The binder, an antibody Fv, covers a surface formed by two strands and the turn between them, flanked by a helix and the target's terminal segments. That target is a TF-B3 domain-containing protein from Nyssa sinensis, possibly just one domain of it. All structures and binding outcomes here are computed rather than measured.

Target: MNGRELSFKKKLSSTDVNRNLEIPRSRARHLPAGNQTMRVLEQNGRPWLLKCSRRRGGRRYLTDQWRDFVRTVTPRKGDILRFYYSAADVFRLDPLAL

Starting design: VH: EVQLQESGPSLVKPSQTLSLTCSVTGDVPDYEPWSWIRKFPGNKLEYMGYIESSGRAYYHPSLKSRISITRDTSKNQHYLQLSSVTTEDTATYYCANSSLDYWGEGTLVTVSA VL: DIVLTQSPATLSVTPGDSVSLSCRASQSVHRYLHWYQQKSHESPRLLIKYVNKSVSGIPSRFSGSGSGTDFTLSINSVETEDFGMYFCQQSFSSPSTFGGGTKLEIK

Computed backbone of the complex, before any changes:
Amino acid sequence: MNGRELSFKKKLSSTDVNRNLEIPRSRARHLPAGNQTMRVLEQNGRPWLLKCSRRRGGRRYLTDQWRDFVRTVTPRKGDILRFYYSAADVFRLDPLAL
Amino acid sequence: EVQLQESGPSLVKPSQTLSLTCSVTGDVPDYEPWSWIRKFPGNKLEYMGYIESSGRAYYHPSLKSRISITRDTSKNQHYLQLSSVTTEDTATYYCANSSLDYWGEGTLVTVSA
Amino acid sequence: DIVLTQSPATLSVTPGDSVSLSCRASQSVHRYLHWYQQKSHESPRLLIKYVNKSVSGIPSRFSGSGSGTDFTLSINSVETEDFGMYFCQQSFSSPSTFGGGTKLEIK
Repeated sequence: MNGRELSFKKKLSSTDVNRNLEIPRSRARHLPAGNQTMRVLEQNGRPWLLKCSRRRGGRRYLTDQWRDFVRTVTPRKGDILRFYYSAADVFRLDPLAL
Repeated sequence: EVQLQESGPSLVKPSQTLSLTCSVTGDVPDYEPWSWIRKFPGNKLEYMGYIESSGRAYYHPSLKSRISITRDTSKNQHYLQLSSVTTEDTATYYCANSSLDYWGEGTLVTVSA
Repeated sequence: DIVLTQSPATLSVTPGDSVSLSCRASQSVHRYLHWYQQKSHESPRLLIKYVNKSVSGIPSRFSGSGSGTDFTLSINSVETEDFGMYFCQQSFSSPSTFGGGTKLEIK
């Protein structure tokens, strides 16, 4: 997608699907400070409000509507999600790649 | 209750710019992205594009050279401009949120000499 | 662009019949497939999202199934208010696209 900066990508683990999405330790650009919400848009603009929560050891997770996303979209272990930065706390999610 | 209403001219001449306004009322989050869809004669629907809260817009590739979607958050409005129209742009134009669960009433725009 | 092909183009039924409307995608859209109803002189109304997820205010007689490239909207015991146009839409790949529609009409 032209004009987009990849923030991070995630190949989903069983834990991501069953609990919260763990953000990779690689440096993702523009992640909000701990416990702030990312507005994550699907390709046609539907928003998901995902809180970027910090845990012990500096690990970061997407919470809040992540469980609703999983229940609605039903992503599976091994699917790849790509998060692109758009603006302050606004991100785009590319669809699942197989 | 969220309501959307399109407004603008119903007749536009070829080569002119079609300009429409969508007015949104009700309790809508600041981050809501807004879209335009049109329905051609013969029941063909086209998702024209959307604008996210940052002001960045995303367009159907076939329209990219002619389309502009903008917003004015203080007025709860978003706008469509489609330049260099032809009779093939005759359609009913709808505004909606990007996930298409709120739709305006639609406005018929006829492009005719 | 992902092409969505709906069949049949027209489906004539008597109220009380159960029907299925088909939407076939030119490539996989995973679960990013949604269904809309549009009656005469009305705007489209979202019926089913993400293949089979219910929408508030939509009667339970509407249901969806399928995955990948083949999707079905089912209406159990069609009621007179159900006649009109039905469209599928994919939100998997830009540009988002709609099917050509199926007209559900009284026999």

Numbering is sequential along each chain. Binder residues are labelled heavy-chain or light-chain.

## Light-chain 50: arginine

The verdict on Y to R at light-chain position 50 is greatly reduced predicted binding. The CDR-L2 tyrosine hydrogen-bonds to target E42 and R46 and rests against T72 and V73. The mutant has no reliable placement, so its contacts are unknown. Arginine could pair with E42, but losing the ring and adding positive charge near R46 may cost more.

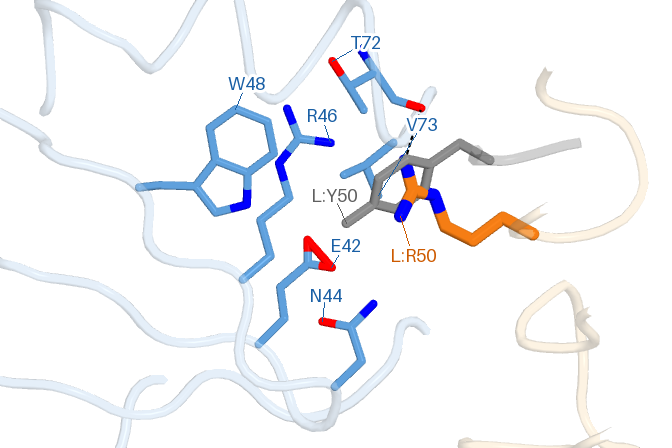
Light-chain Y to R at position 50 near target E42, R46, T72 and V73, with the old side chain gray, the new orange and target residues blue. Each close-up shows one of several predicted models, with close polar atoms joined by dashes; only those that persist from model to model count as bonds in the text.

## Heavy-chain 50, light-chain 31 and 91

The sequence containing Y to S at heavy-chain position 50, R to G at light-chain position 31 and S to R at light-chain position 91 is predicted to bind far more loosely. The tyrosine covers the target's Q43–G45 turn and hydrogen-bonds to R92, the arginine bonds to T74, and the serine lies against N44. No dependable pose emerges. Lost contacts and crowding at the turn are both plausible causes.

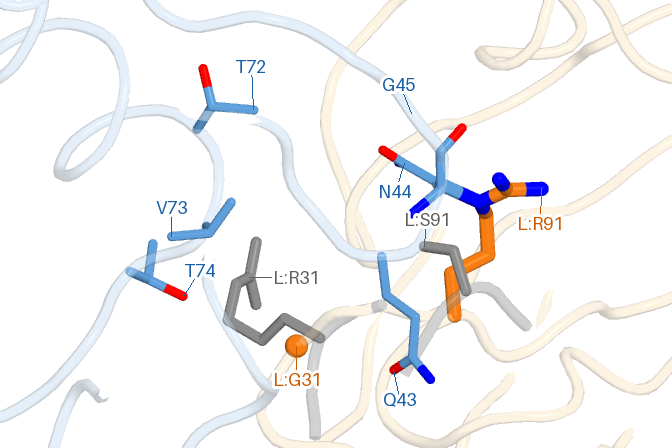
Light-chain S to R at position 91 and R to G at position 31, with target Q43–G45 and T72–T74.

## Light-chain 91: glycine

Carrying S to G at light-chain position 91, the binder is expected to attach more firmly. The CDR-L3 serine presses on target N44, whereas glycine only grazes Q43 and N44, and some contacts with G45 and R46 disappear. These losses do not explain the gain, though glycine may let the loop settle differently. This mutant becomes the running best.

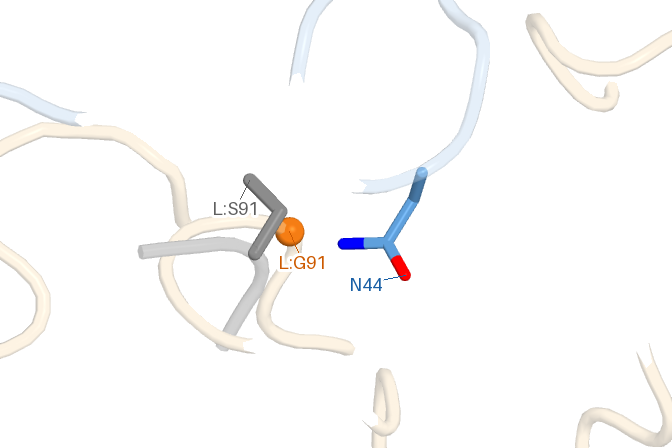
Light-chain S to G at position 91, beside target N44.

## Light-chain 30, 50 and 53

Light-chain H to L at position 30, Y to T at position 50 and K to T at position 53 together hurt modelled binding severely. The original residues touch target L96, the E42/W48/T72/V73 patch and T72, respectively. The mutant cannot be placed with confidence. Removing the ring at 50 is again a suspect, though it is not isolated here.

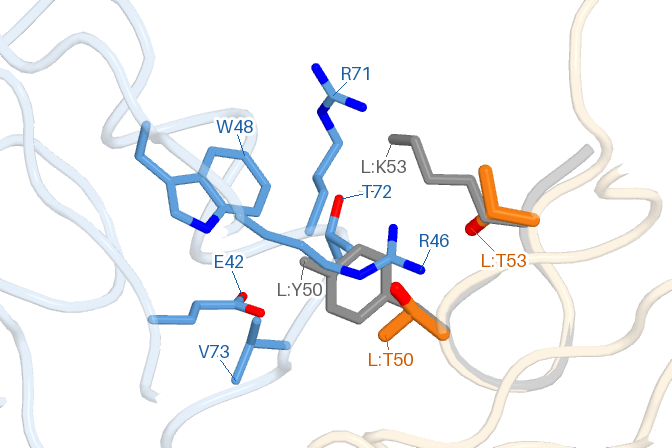
Light-chain Y to T at position 50 and K to T at position 53, laid onto the earlier pose near target E42, W48 and T72.

## Heavy-chain 53, 56 and 99

When you put S to T at position 53, R to K at position 56 and S to T at position 99 into the heavy chain, predicted affinity falls. Position 53 stays peripheral, and lysine avoids the arginine's close approach to the like-charged target R4. Threonine 99 keeps a backbone hydrogen bond to target R46 and adds packing. The light chain, however, loses contacts with target L96 and W48, which may offset those gains.

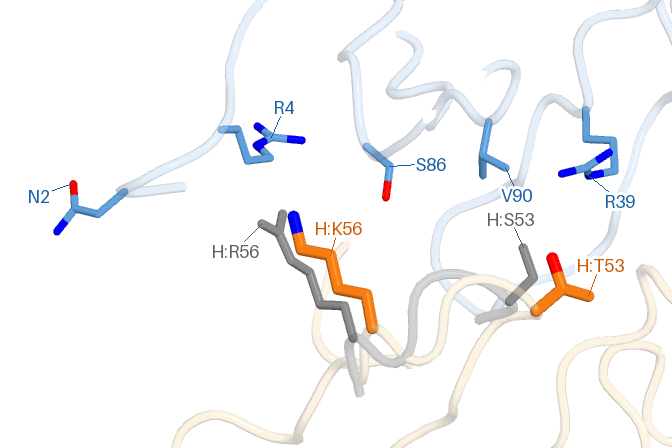
Heavy-chain R to K at position 56 and S to T at position 53, with target R4, R39, S86 and V90.

## Heavy-chain 99: tryptophan

The verdict on S to W at heavy-chain position 99 is much weaker predicted binding. The indole spreads over target R46, P47 and W48, but this CDR-H3 position loses its backbone hydrogen bond to R46, while neighbouring heavy-chain S98 gains one. The bulky ring may displace the loop, so more contact need not mean a better fit.

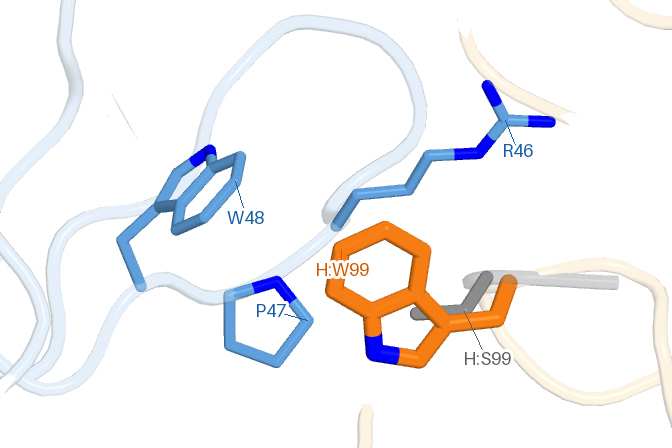
Heavy-chain S to W at position 99, with target R46, P47 and W48.

## Heavy-chain 56: lysine

The sequence containing R to K at heavy-chain position 56 alone binds with about the same computed tightness. The CDR-H2 arginine sits near target R4, while lysine merely brushes S86. Easing that apparent repulsion brings no clear benefit, and the running best stands. The earlier triple mutant's decline probably involved its threonines.

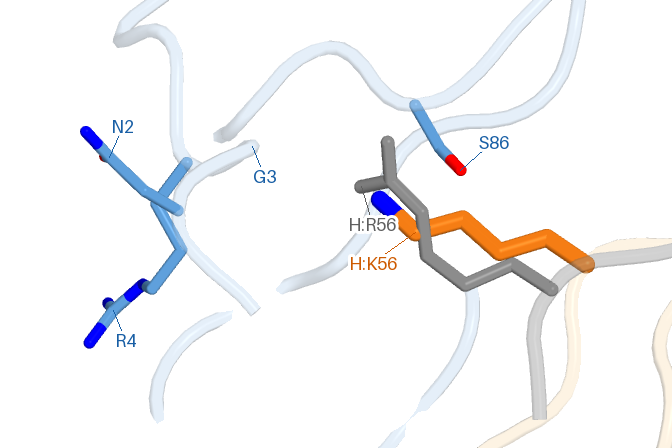
Heavy-chain R to K at position 56, near target R4 and S86.

## Heavy-chain 54 and 99, light-chain 91

Carrying heavy-chain S to D at positions 54 and 99 and light-chain G to S at position 91, the binder is predicted to attach less firmly. The aspartates form salt bridges with target R4 and R46, respectively, and the serine again meets N44. Yet backbone hydrogen bonds to target R46 and N44 are lost. Charge pairing may not repay those losses and the cost of stripping water from carboxylates.

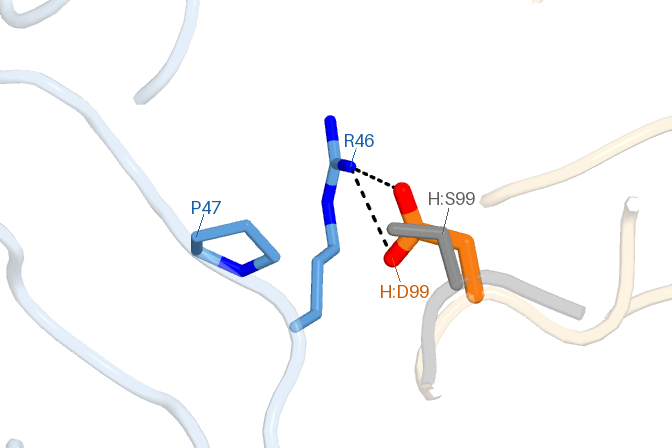
Heavy-chain S to D at position 99, beside target R46 and P47.

## Light-chain 30, 91 and 92

Light-chain H to K at position 30, G to S at position 91 and F to Y at position 92 jointly hurt predicted binding. Serine regains target N44, but lysine only skims L96, and tyrosine keeps P95 while giving up L96. Contacts with target E42, T72 and V73 also thin out. A looser hold on the target's hydrophobic tail may contribute.

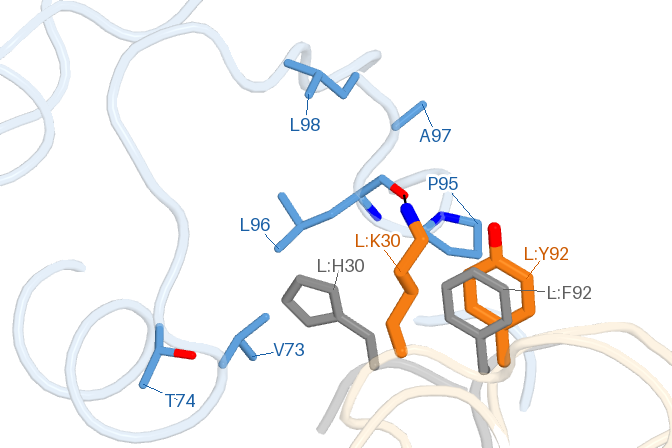
Light-chain F to Y at position 92 and H to K at position 30, with target P95–L98.

## Light-chain 93: glutamate

When you put S to E at light-chain position 93 into the binder, modelled affinity roughly holds. The serine has no consistent partner, and glutamate scarcely reaches target Q43. This position seems too peripheral for the charge to matter, and the mutation is not kept.

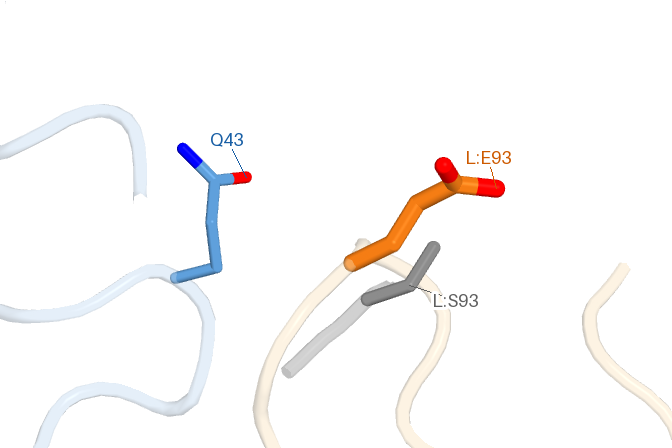
Light-chain S to E at position 93, near target Q43.

## Light-chain 50: asparagine

The verdict on Y to N at light-chain position 50 is sharply reduced predicted binding. Tyrosine bonds to target E42 and covers W48, T72 and V73, while the mutant finds no convincing pose. Asparagine can donate a hydrogen bond and adds no charge, which suggests that the ring's reach and flat surface are what is missing.

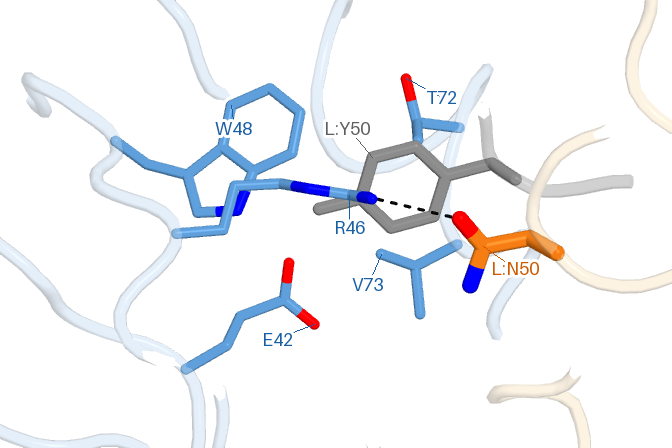
Light-chain Y to N at position 50, with target E42, W48, T72 and V73.

## Heavy-chain 31: glycine

The sequence containing Y to G at heavy-chain position 31 is predicted to bind more tightly. The tyrosine leans on target R39 and L49, whereas glycine hardly touches R39. However, the backbone of heavy-chain D30 now bonds to R39, and heavy-chain E52 reaches target V90. Removing the ring may let CDR-H1 sit more comfortably. This mutant is the new running best.

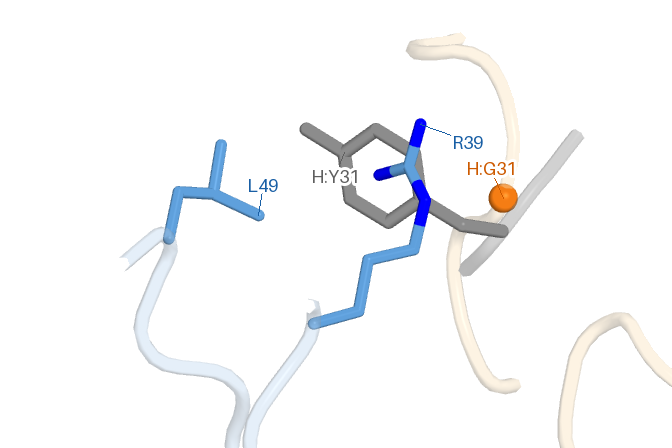
Heavy-chain Y to G at position 31, with target R39 and L49.

## Heavy-chain 100, light-chain 30 and 31

Carrying heavy-chain L to Y at position 100, with light-chain H to R at position 30 and R to Q at position 31, the binder is expected to attach more firmly. Arginine 30 trades contact with target L98 for L96 and forms a salt bridge with D79, despite nearby R76. Glutamine retains only target V73, and tyrosine, like leucine, just grazes R46. The salt bridge is a plausible contributor, but none of the mutations is isolated. All three join the running best.

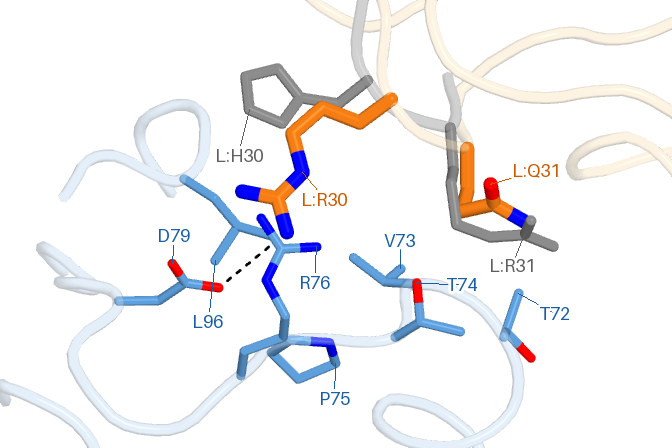
Light-chain H to R at position 30 and R to Q at position 31, with target V73, R76, D79 and L96.

## Heavy-chain 57: threonine

A to T at heavy-chain position 57 neither clearly helps nor hurts computed binding. Neither residue makes a lasting target contact. Elsewhere, a hydrogen bond to target N44 passes from light-chain S96 to heavy-chain Y100, apparently an even exchange. Alanine stays.

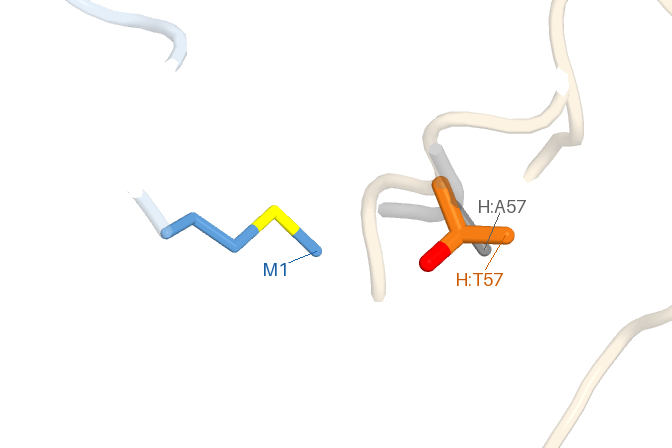
Heavy-chain A to T at position 57, with target M1.

## Heavy-chain 32, light-chain 50 and 91

When you put heavy-chain E to D at position 32, light-chain Y to H at position 50 and light-chain G to S at position 91 into the binder, predicted affinity rises. Position 32 shifts from brushing target R39 to brushing P47. Histidine gives up target R46 and V73 but keeps the E42 hydrogen bond and packing against W48 and T72. Serine now bonds to target E42 and the Q43 backbone, and heavy-chain E52 gains a salt bridge with target R4.

Glycine was favored at 91 earlier, so the smaller ring at 50 may change how serine fits. Credit belongs to the combination, which becomes the running best.

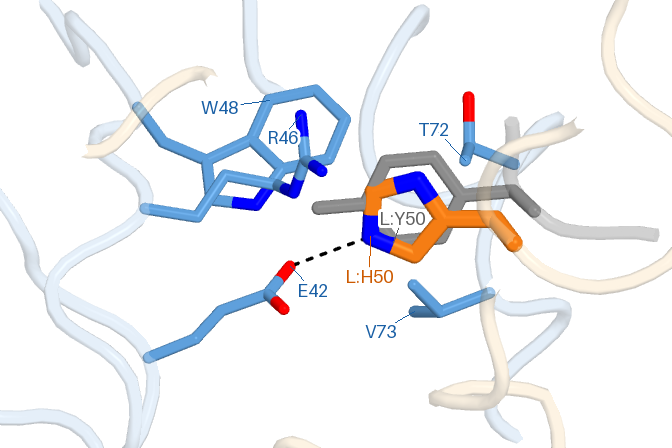
Light-chain Y to H at position 50, with target E42, R46, W48 and T72.

## Heavy-chain 32: tyrosine

The verdict on D to Y at heavy-chain position 32 is greatly reduced predicted binding. Tyrosine presses on target P47, which aspartate only brushed, but heavy-chain P33 loses that contact and heavy-chain E52 loses its salt bridge to target R4. The ring probably nudges established contacts aside, and the mutation is not kept.

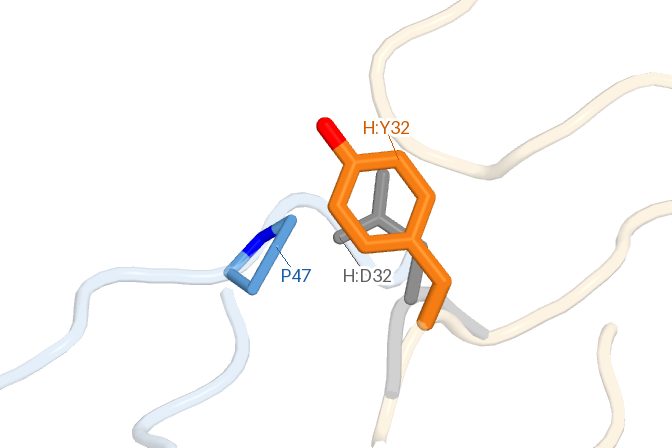
Heavy-chain D to Y at position 32, beside target P47.

## The resulting design

The overall best carries heavy-chain G31, D32 and Y100 and light-chain R30, Q31 and H50, with serine restored at light-chain 91. It has a confidently modelled interface and is predicted to bind far better than the starting design.

Final design: VH: EVQLQESGPSLVKPSQTLSLTCSVTGDVPDGDPWSWIRKFPGNKLEYMGYIESSGRAYYHPSLKSRISITRDTSKNQHYLQLSSVTTEDTATYYCANSSYDYWGEGTLVTVSA VL: DIVLTQSPATLSVTPGDSVSLSCRASQSVRQYLHWYQQKSHESPRLLIKHVNKSVSGIPSRFSGSGSGTDFTLSINSVETEDFGMYFCQQSFSSPSTFGGGTKLEIK

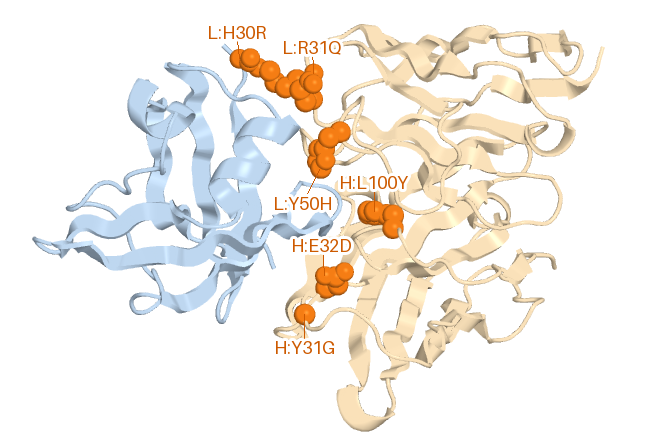
The final complex, with the target pale blue, the binder pale orange and side chains that differ from the start as orange spheres.

## What the target wants

The predictions favor enclosing the target's E42–R46 segment with rings and hydrogen-bonding groups. Heavy-chain Y47, Y50 and Y100 and light-chain Q89, S91 and S96 surround target N44. At light-chain 50, they favor a ring that can bond to target E42, either tyrosine or histidine, over arginine or asparagine. Light-chain 91 suits a small residue, glycine or serine depending on its surroundings.

At the flanks, the favored design sets light-chain Y32 and F92 against the target's hydrophobic tail around P95. It pairs light-chain R30 with target D79 and heavy-chain E52 with target R4, although neither pairing was tested alone.

The predictions favor glycine over tyrosine at heavy-chain 31, a short acidic residue at 32 and serine at 99. They argue against large rings at these positions, and against adding salt bridges or packing at the expense of existing contacts around the central turn.